# Side-chain edits in a minibinder against a photolyase/cryptochrome domain protein

The target is a photolyase/cryptochrome alpha/beta domain-containing protein from Chloroflexineae.

Target sequence: MSGGIVWLHGDSLSPTDPALVANPTAPAVFVFDEPFLATAQLSFKRLFFLYECALEAIAGRVGSIRRGVVVDEVRAFAAEHQALTVHVTASVAPRFREYVAALRAGGLQVMIYEPPAFVMWRGEPPRRFSAFWRRVAAEALQAGNSAPSLPATEEE

Starting binder sequence: LKLEYKPSMTGDELIEMLEANGVTEDDQKKAFRLLLDYYQDKGKTPKNKVELRKAFVETVEEMMNQ

Predicted structure:
């Protein structure tokens, strides 16, 4: 049984992606999310840049760059490699949670990696709250607020 | 239509060259979709950015010369 595949997405598309680094021999797939892109109306320059980033991220390994329905393409790629595990770095995008749930519902194990700490302020955020910090910082920037006070505990 | 891709071009220079030759953003996106479909159907990826850009320019030429 292989160690699985890596699913790359636009929020962590680099050679230093934690899921890639943790799985150096795993095949990797990036999917242009056609349902999302149908409404997002990204420029050609942005789309082409994403392709180039994906090429750099999969360099030196078996990889595939696709377009379609993300869950379907990731499932197909896993099946092609006889993989039962999908390694993926967490994203703050609202659709990420839906895609993870759908992959799990289809019988795949999904191993979720924490993105690198995001330094929003001069003071360093706590490491074990890095995903929380990215969400909070994004909301604060969007609302024009300073970083909110951190809760003492991590919630599920 | 004959397009001259040079490996030294930046992404902006590539786009500028395409537009100077009458290749609109809509044409660029259409050609890019064709190229994505080609690689996906063949189970291939380009080896590097130079190969990608050459293949893309060729796809634009082929599409525009039909």
């Amino acid at each position: 049984m292989s160690g699985g595949i890596v699913w790359l997405h636009g929020d962590s598309l680099s050679p230093t992606d934690p899921a890639l680094v943790a799985n150096p021999t795993a095949p990797a797939v990036f999917v242009f999310d056609e349902p999302f892109l149908a409404t997002a109306q990204l420029s050609f320059k942005r789309l082409f840049f994403l392709y180039e980033c994906a090429l750099e991220a999969i360099a030196g390994r078996v990889g595939s760059i696709r377009r379609g329905v993300v869950v379907d393409e990731v499932r197909a790629f896993a099946a092609e490699h006889q993989a039962l595990t999908v390694h993926v770095t967490a994203s703050v995008a609202p659709r990420f949670r839906e895609y993870v749930a759908a992959l799990r519902a289809g019988g795949l194990q999904v191993m979720i990696y924490e993105p690198p700490a995001f330094v929003m302020w001069r003071g360093e955020p706590p490491r074990r709250f890095s995903a929380f910090w990215r969400r909070v910082a994004a909301e604060a920037l969007q609302a024009g607020n300073s970083a909110p006070s951190l809760p003492a505990t991590e919630e599920e | 239509l004959k397009l001259e891709y040079k490996p030294s071009m930046t992404g902006d220079e590539l786009i500028e060259m395409l537009e100077a030759n009458g290749v609109t953003e809509d044409d660029q996106k259409k050609a890019f979709r064709l190229l994505l479909d080609y690689y996906q159907d063949k189970g291939k990826t380009p080896k590097n950015k130079v190969e990608l850009r050459k293949a893309f320019v060729e796809t634009v030429e082929e599409m525009m010369n039909q």

All structures here are generated by a model, and all effects on binding are predicted from those structures rather than measured.

## Trial 1: Positions 28 and 40

Changing binder Gln28 to Val and Gln40 to Trp makes the design far less likely to bind, by the model. Both sit in the binder's second helix, where Gln28 rests against target Phe44, while Gln40 touches target Arg66 and hydrogen-bonds to the backbone of Arg67. The variant cannot be placed reliably on the target, so its contacts offer no explanation. The starting design remains the running best.

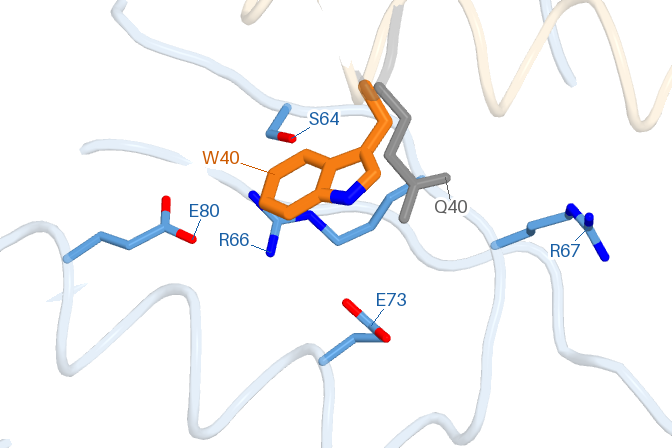
Binder Gln40 to Trp is shown near target Arg66, Arg67 and Glu73, with the old side chain gray, the new one orange and target residues blue. These views use one predicted model apiece and draw its polar contacts as dashes; the text goes by what most predictions agree on, which may be fewer bonds.

## Trial 2: Positions 39 and 53

With Tyr39 changed to Phe and Arg53 to Asn, the design is expected to be a weaker binder. Binder Phe39 makes fuller contact with target Tyr51, and binder Leu14 reaches target Phe48. In the third helix, Asn53 still touches target Phe48 but lacks arginine's salt bridge to target Glu52. That loss may outweigh the added packing, and both edits are dropped.

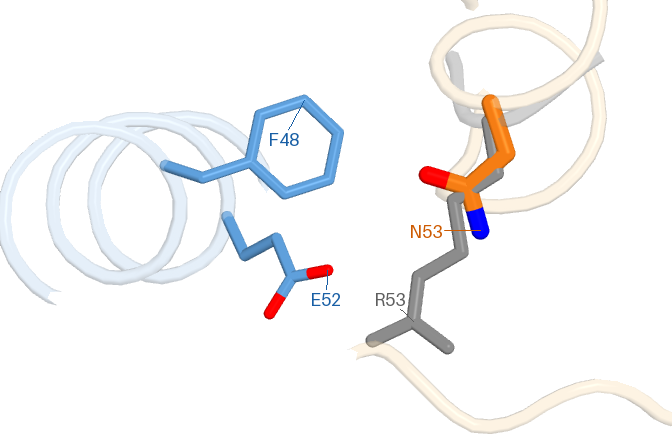
Binder Arg53 to Asn is shown beside target Phe48 and Glu52.

## Trial 3: Position 29

The single edit Lys29 to Tyr is expected to give a much weaker binder. This second-helix residue keeps its hydrogen bond to the backbone of target Leu42 and its contact with Phe44, while exchanging target Ser43 for Leu47. A rigid ring may fit less easily than a flexible chain, but these similar contacts do not explain so large a decline. Lys29 stays.

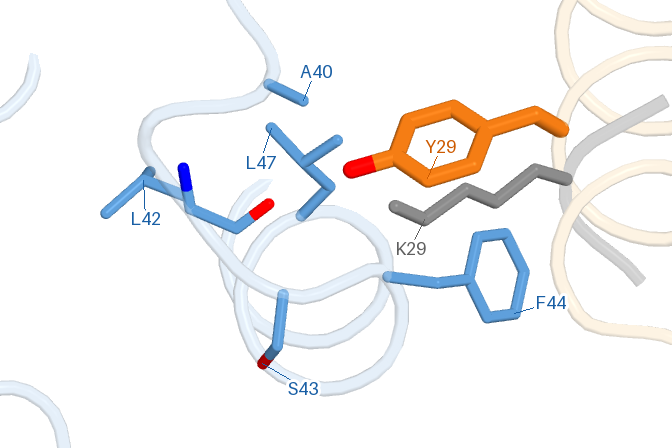
Binder Lys29 to Tyr appears among target Leu42, Ser43, Phe44 and Leu47.

## Trial 4: Positions 29 and 33

Editing binder Lys29 to Met and Arg33 to Leu leaves the design about as likely to bind, by the model. Met29 gives up the hydrogen bond to target Leu42 but lies against target Phe44 and Leu47. Leu33 still touches target Arg67, without placing a positive charge beside it. The effects may be small or may cancel, and neither edit is kept.

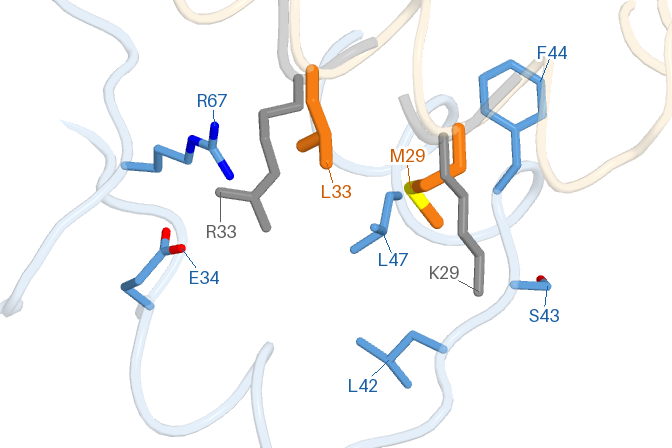
Binder Lys29 to Met and Arg33 to Leu are drawn with target Leu42, Phe44, Leu47 and Arg67.

## Trial 5: Positions 25 and 49

Together, Glu25 to Asp and Lys49 to Ala are expected to produce a far weaker binder. In the running best, binder Glu25 lies against target Phe44 and hydrogen-bonds to its backbone, while binder Lys49 touches target Glu52 and forms a salt bridge with Glu56. Aspartate may be too short for that hydrogen bond, and alanine cannot pair charges. The variant has no dependable binding geometry in which to check either idea, and it is discarded.

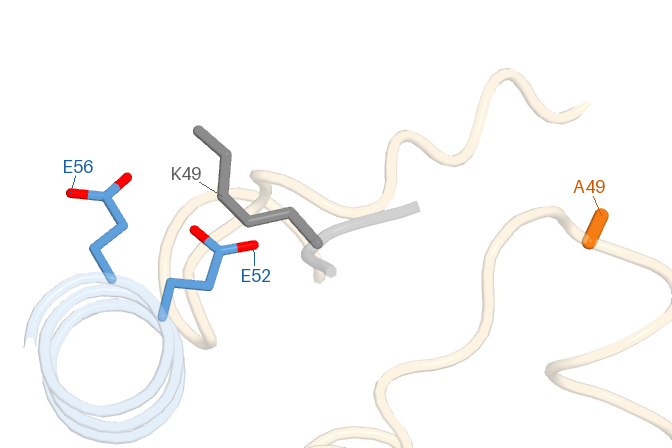
Binder Lys49 to Ala is shown near target Glu52 and Glu56, with the variant laid onto the earlier design's pose.

## Trial 6: Position 36

Changing binder Leu36 to Met makes the design more likely to bind, by the model. From the second helix, both side chains contact target Phe32, Tyr51 and Arg67. Since the partners are unchanged, the gain may reflect a better fit of flexible methionine against the two rings and the arginine's hydrocarbon stem. The Met36 design becomes the running best.

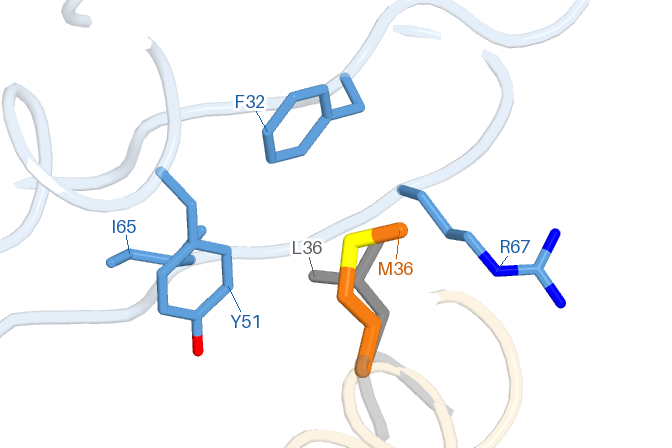
Binder Leu36 to Met appears among target Phe32, Tyr51, Ile65 and Arg67.

## Trial 7: Positions 25 and 29

The pair Glu25 to Met and Lys29 to Ala is expected to yield a weaker binder. Both new residues touch target Phe44, but the hydrogen bonds to the target backbone at Phe44 and Leu42 disappear, and binder Ile15 loses contact with Phe44. Nonpolar contact alone seems not to replace both polar links, so the edits are set aside.

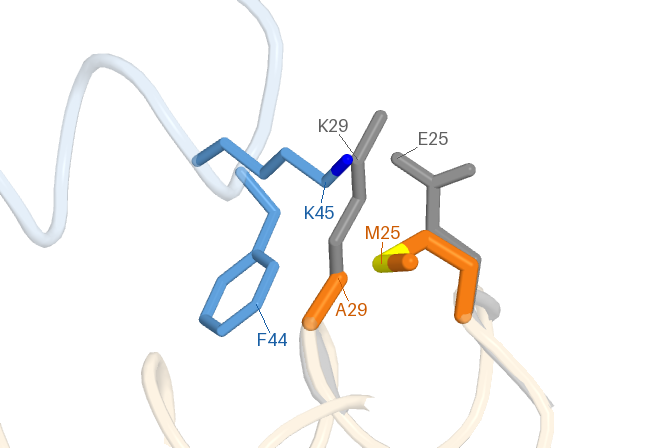
Binder Lys29 to Ala and Glu25 to Met are shown near target Phe44 and Lys45, with the old binder laid onto the new pose.

## Trial 8: Position 28

By the model, editing binder Gln28 to Ile leaves the design far less likely to bind. Isoleucine still meets target Phe44, but binder Glu25, a helical turn away, stops packing against that residue. Like the valine of trial 1, isoleucine branches next to the backbone, a shape that may disturb the local fit. The running best is unchanged.

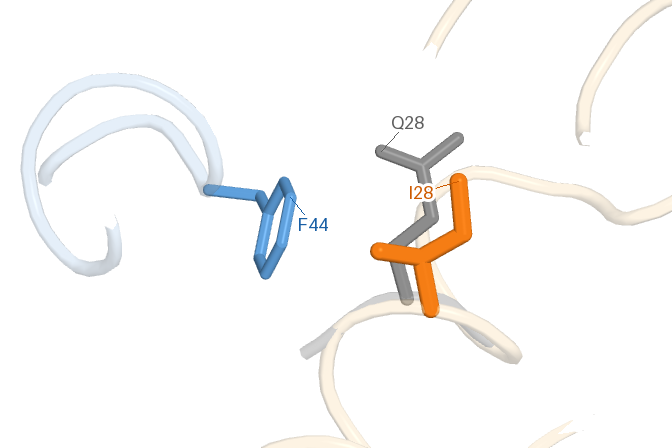
Binder Gln28 to Ile is drawn beside target Phe44.

## Trial 9: Positions 46 and 49

With Pro46 changed to Glu and Lys49 to Glu, a much weaker binder is expected. Pro46, in a binder loop, rests on target Tyr51 and Leu55, whereas its replacement only grazes Leu55. Glu49 exchanges a salt bridge with target Glu56 for a negative charge close to both Glu52 and Glu56. Lost packing and repulsion could each contribute, and neither edit is retained.

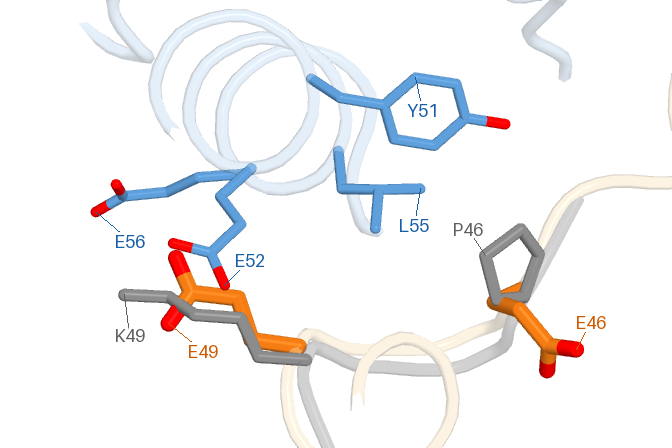
Binder Lys49 to Glu and Pro46 to Glu appear with target Tyr51, Glu52, Leu55 and Glu56.

## Trial 10: Position 33

After binder Arg33 is changed to Lys, the design is about as likely to bind as before, by the model. Lysine loses the salt bridge to target Glu34 and, like arginine, lies against the similarly charged target Arg67. The bridge therefore seems to contribute little. Arg33 stays.

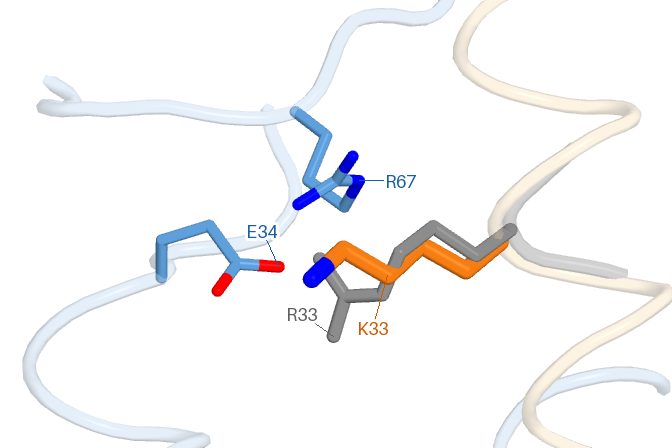
Binder Arg33 to Lys is shown with target Glu34 and Arg67.

## Trial 11: Position 12

The edit Asp12 to Ala is expected to give a binder of similar strength. Asp12, in the first helix, forms a salt bridge with target Lys45, whereas alanine makes no persistent contact. Charge pairs often gain little over their interactions with water, which may be the case here. The edit is not carried forward.

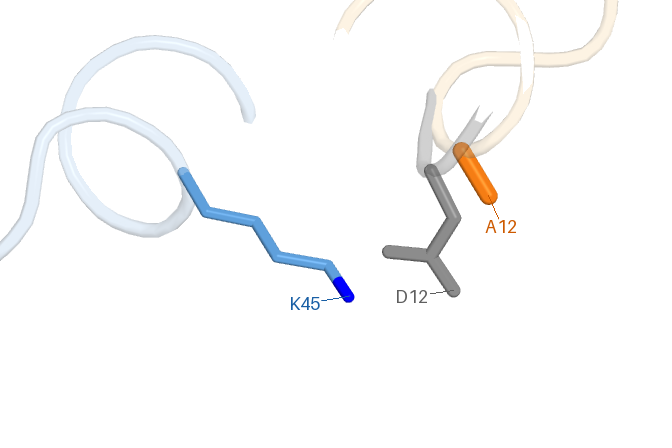
Binder Asp12 to Ala is drawn beside target Lys45.

## Trial 12: Positions 12 and 25

Combining binder Asp12 to Ala with Glu25 to Arg makes the design far less likely to bind, by the model. Neither new residue holds a lasting contact with the target. Because Ala12 alone changes little, the decline probably comes from Arg25, which forfeits both the packing and the backbone hydrogen bond at target Phe44. The Met36 design remains the running best.

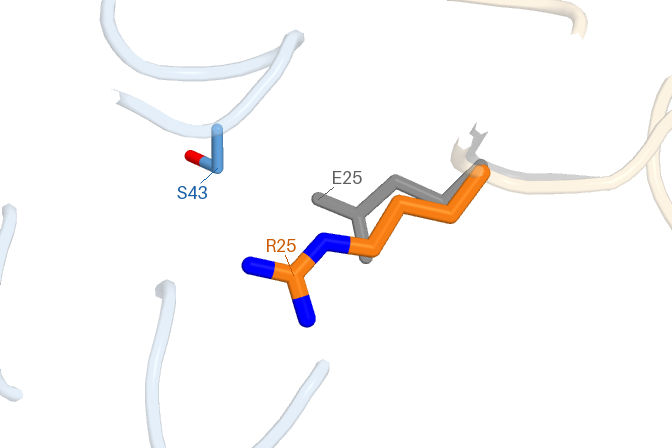
Binder Glu25 to Arg is shown near target Ser43, with the old binder laid onto the new pose.

## Trial 13: Positions 28 and 36

Changing Gln28 to Met and Met36 to Ile is expected to give a stronger binder. Unbranched Met28 keeps the contact with target Phe44, and Ile36 adds target Arg66 to its partners Phe32, Tyr51 and Arg67. Binder Lys29 also reaches target Leu47, although binder Arg33 loses its salt bridge to target Glu34 and binder Gln40 its hydrogen bond to target Arg67. Improved packing may outweigh these polar losses, but neither edit can be credited alone. Both enter the running best.

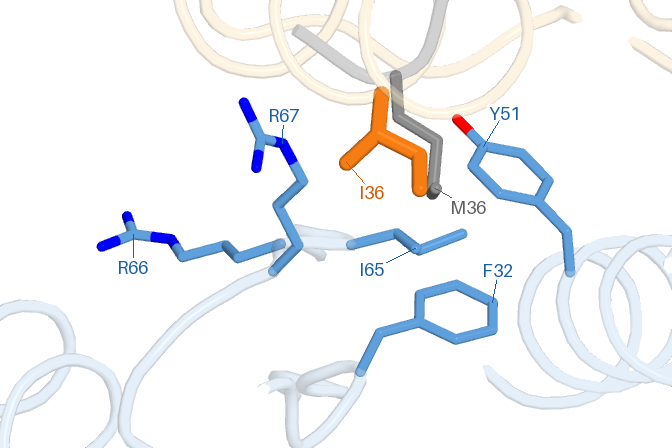
Binder Met36 to Ile appears among target Phe32, Tyr51, Ile65, Arg66 and Arg67.

## Trial 14: Position 36

Editing binder Ile36 to Leu makes the design less likely to bind, by the model. Leucine retains target Phe32 and Tyr51 but loses Arg66 and Arg67, while binder Gln40 recovers its backbone hydrogen bond. With Met28 present, isoleucine's broader packing appears to matter more than that bond. Ile36 is kept.

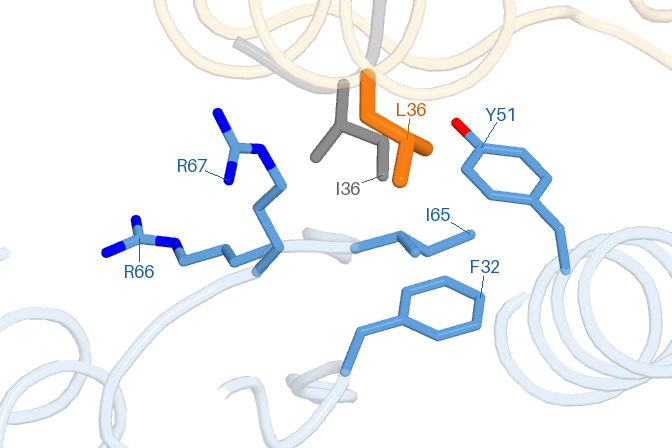
Binder Ile36 to Leu is drawn with target Phe32, Tyr51, Ile65, Arg66 and Arg67.

## Trial 15: Position 49

With Lys49 changed to Leu, the binder is expected to be about as strong. In the running best, this third-helix lysine touches target Glu52 but no longer bridges to Glu56, and leucine touches both. A positive charge thus seems dispensable in this setting. Lys49 remains.

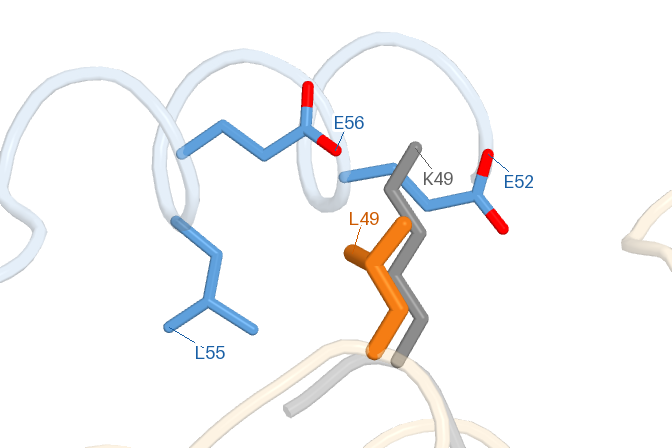
Binder Lys49 to Leu is shown near target Glu52, Leu55 and Glu56.

## Trial 16: Positions 36 and 37

The edits Ile36 to Thr and Asp37 to Tyr are expected to make a weaker binder. Thr36 keeps target Tyr51 and hydrogen-bonds to Arg67, but loses target Phe32 and Arg66. Tyr37 replaces a salt bridge to target Arg67 with simple packing. Binder Arg33 and Gln40 regain their polar contacts, apparently without making up the difference. The two edits cannot be separated, and both are dropped.

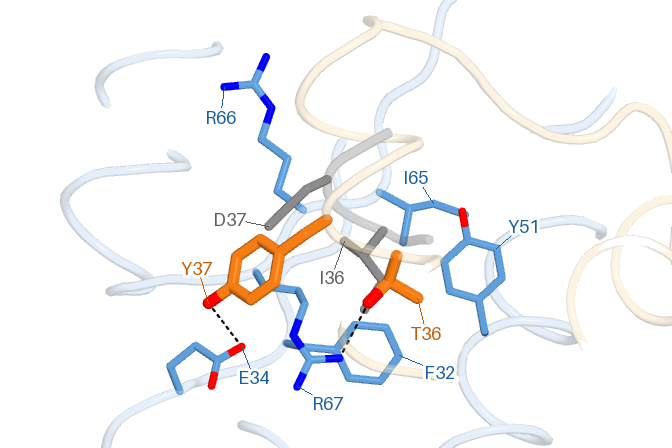
Binder Ile36 to Thr and Asp37 to Tyr appear with target Phe32, Tyr51, Arg66 and Arg67.

## The final design and the target's preferences

The best design overall comes from trial 13 and differs from the start by Gln28 to Met and Leu36 to Ile. It is expected to be a far stronger binder than the starting design, and its interface is predicted with confidence.

Final binder sequence: LKLEYKPSMTGDELIEMLEANGVTEDDMKKAFRLLIDYYQDKGKTPKNKVELRKAFVETVEEMMNQ

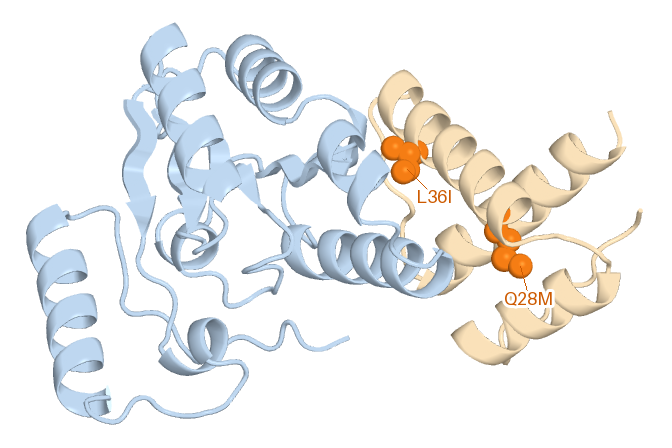
The final complex is shown with the target pale blue, the binder pale orange and the changed side chains, Met28 and Ile36, as orange spheres.

The predictions favor a binder that covers the target's aromatic surface at Phe32, Phe44, Phe48 and Tyr51 with nonpolar side chains. The binder's own Ile15, Phe32, Leu52 and Phe56 supply much of this cover, although no edit tests them. At binder position 36, methionine and isoleucine each outperform leucine in their respective backgrounds. Position 28 accommodates glutamine or methionine, whereas designs with isoleucine or valine there fare poorly.

Around this core, the predictions favor keeping binder Glu25 for its hydrogen bond to the target backbone, and a long, flexible side chain rather than tyrosine at position 29. On the less direct evidence of paired edits, they also favor retaining binder Pro46 and the salt bridges from binder Asp37 and Arg53 to target Arg67 and Glu52, and avoiding a small polar residue at position 36 or a negative charge at 49. The salt bridges at binder positions 12 and 33 appear to matter little.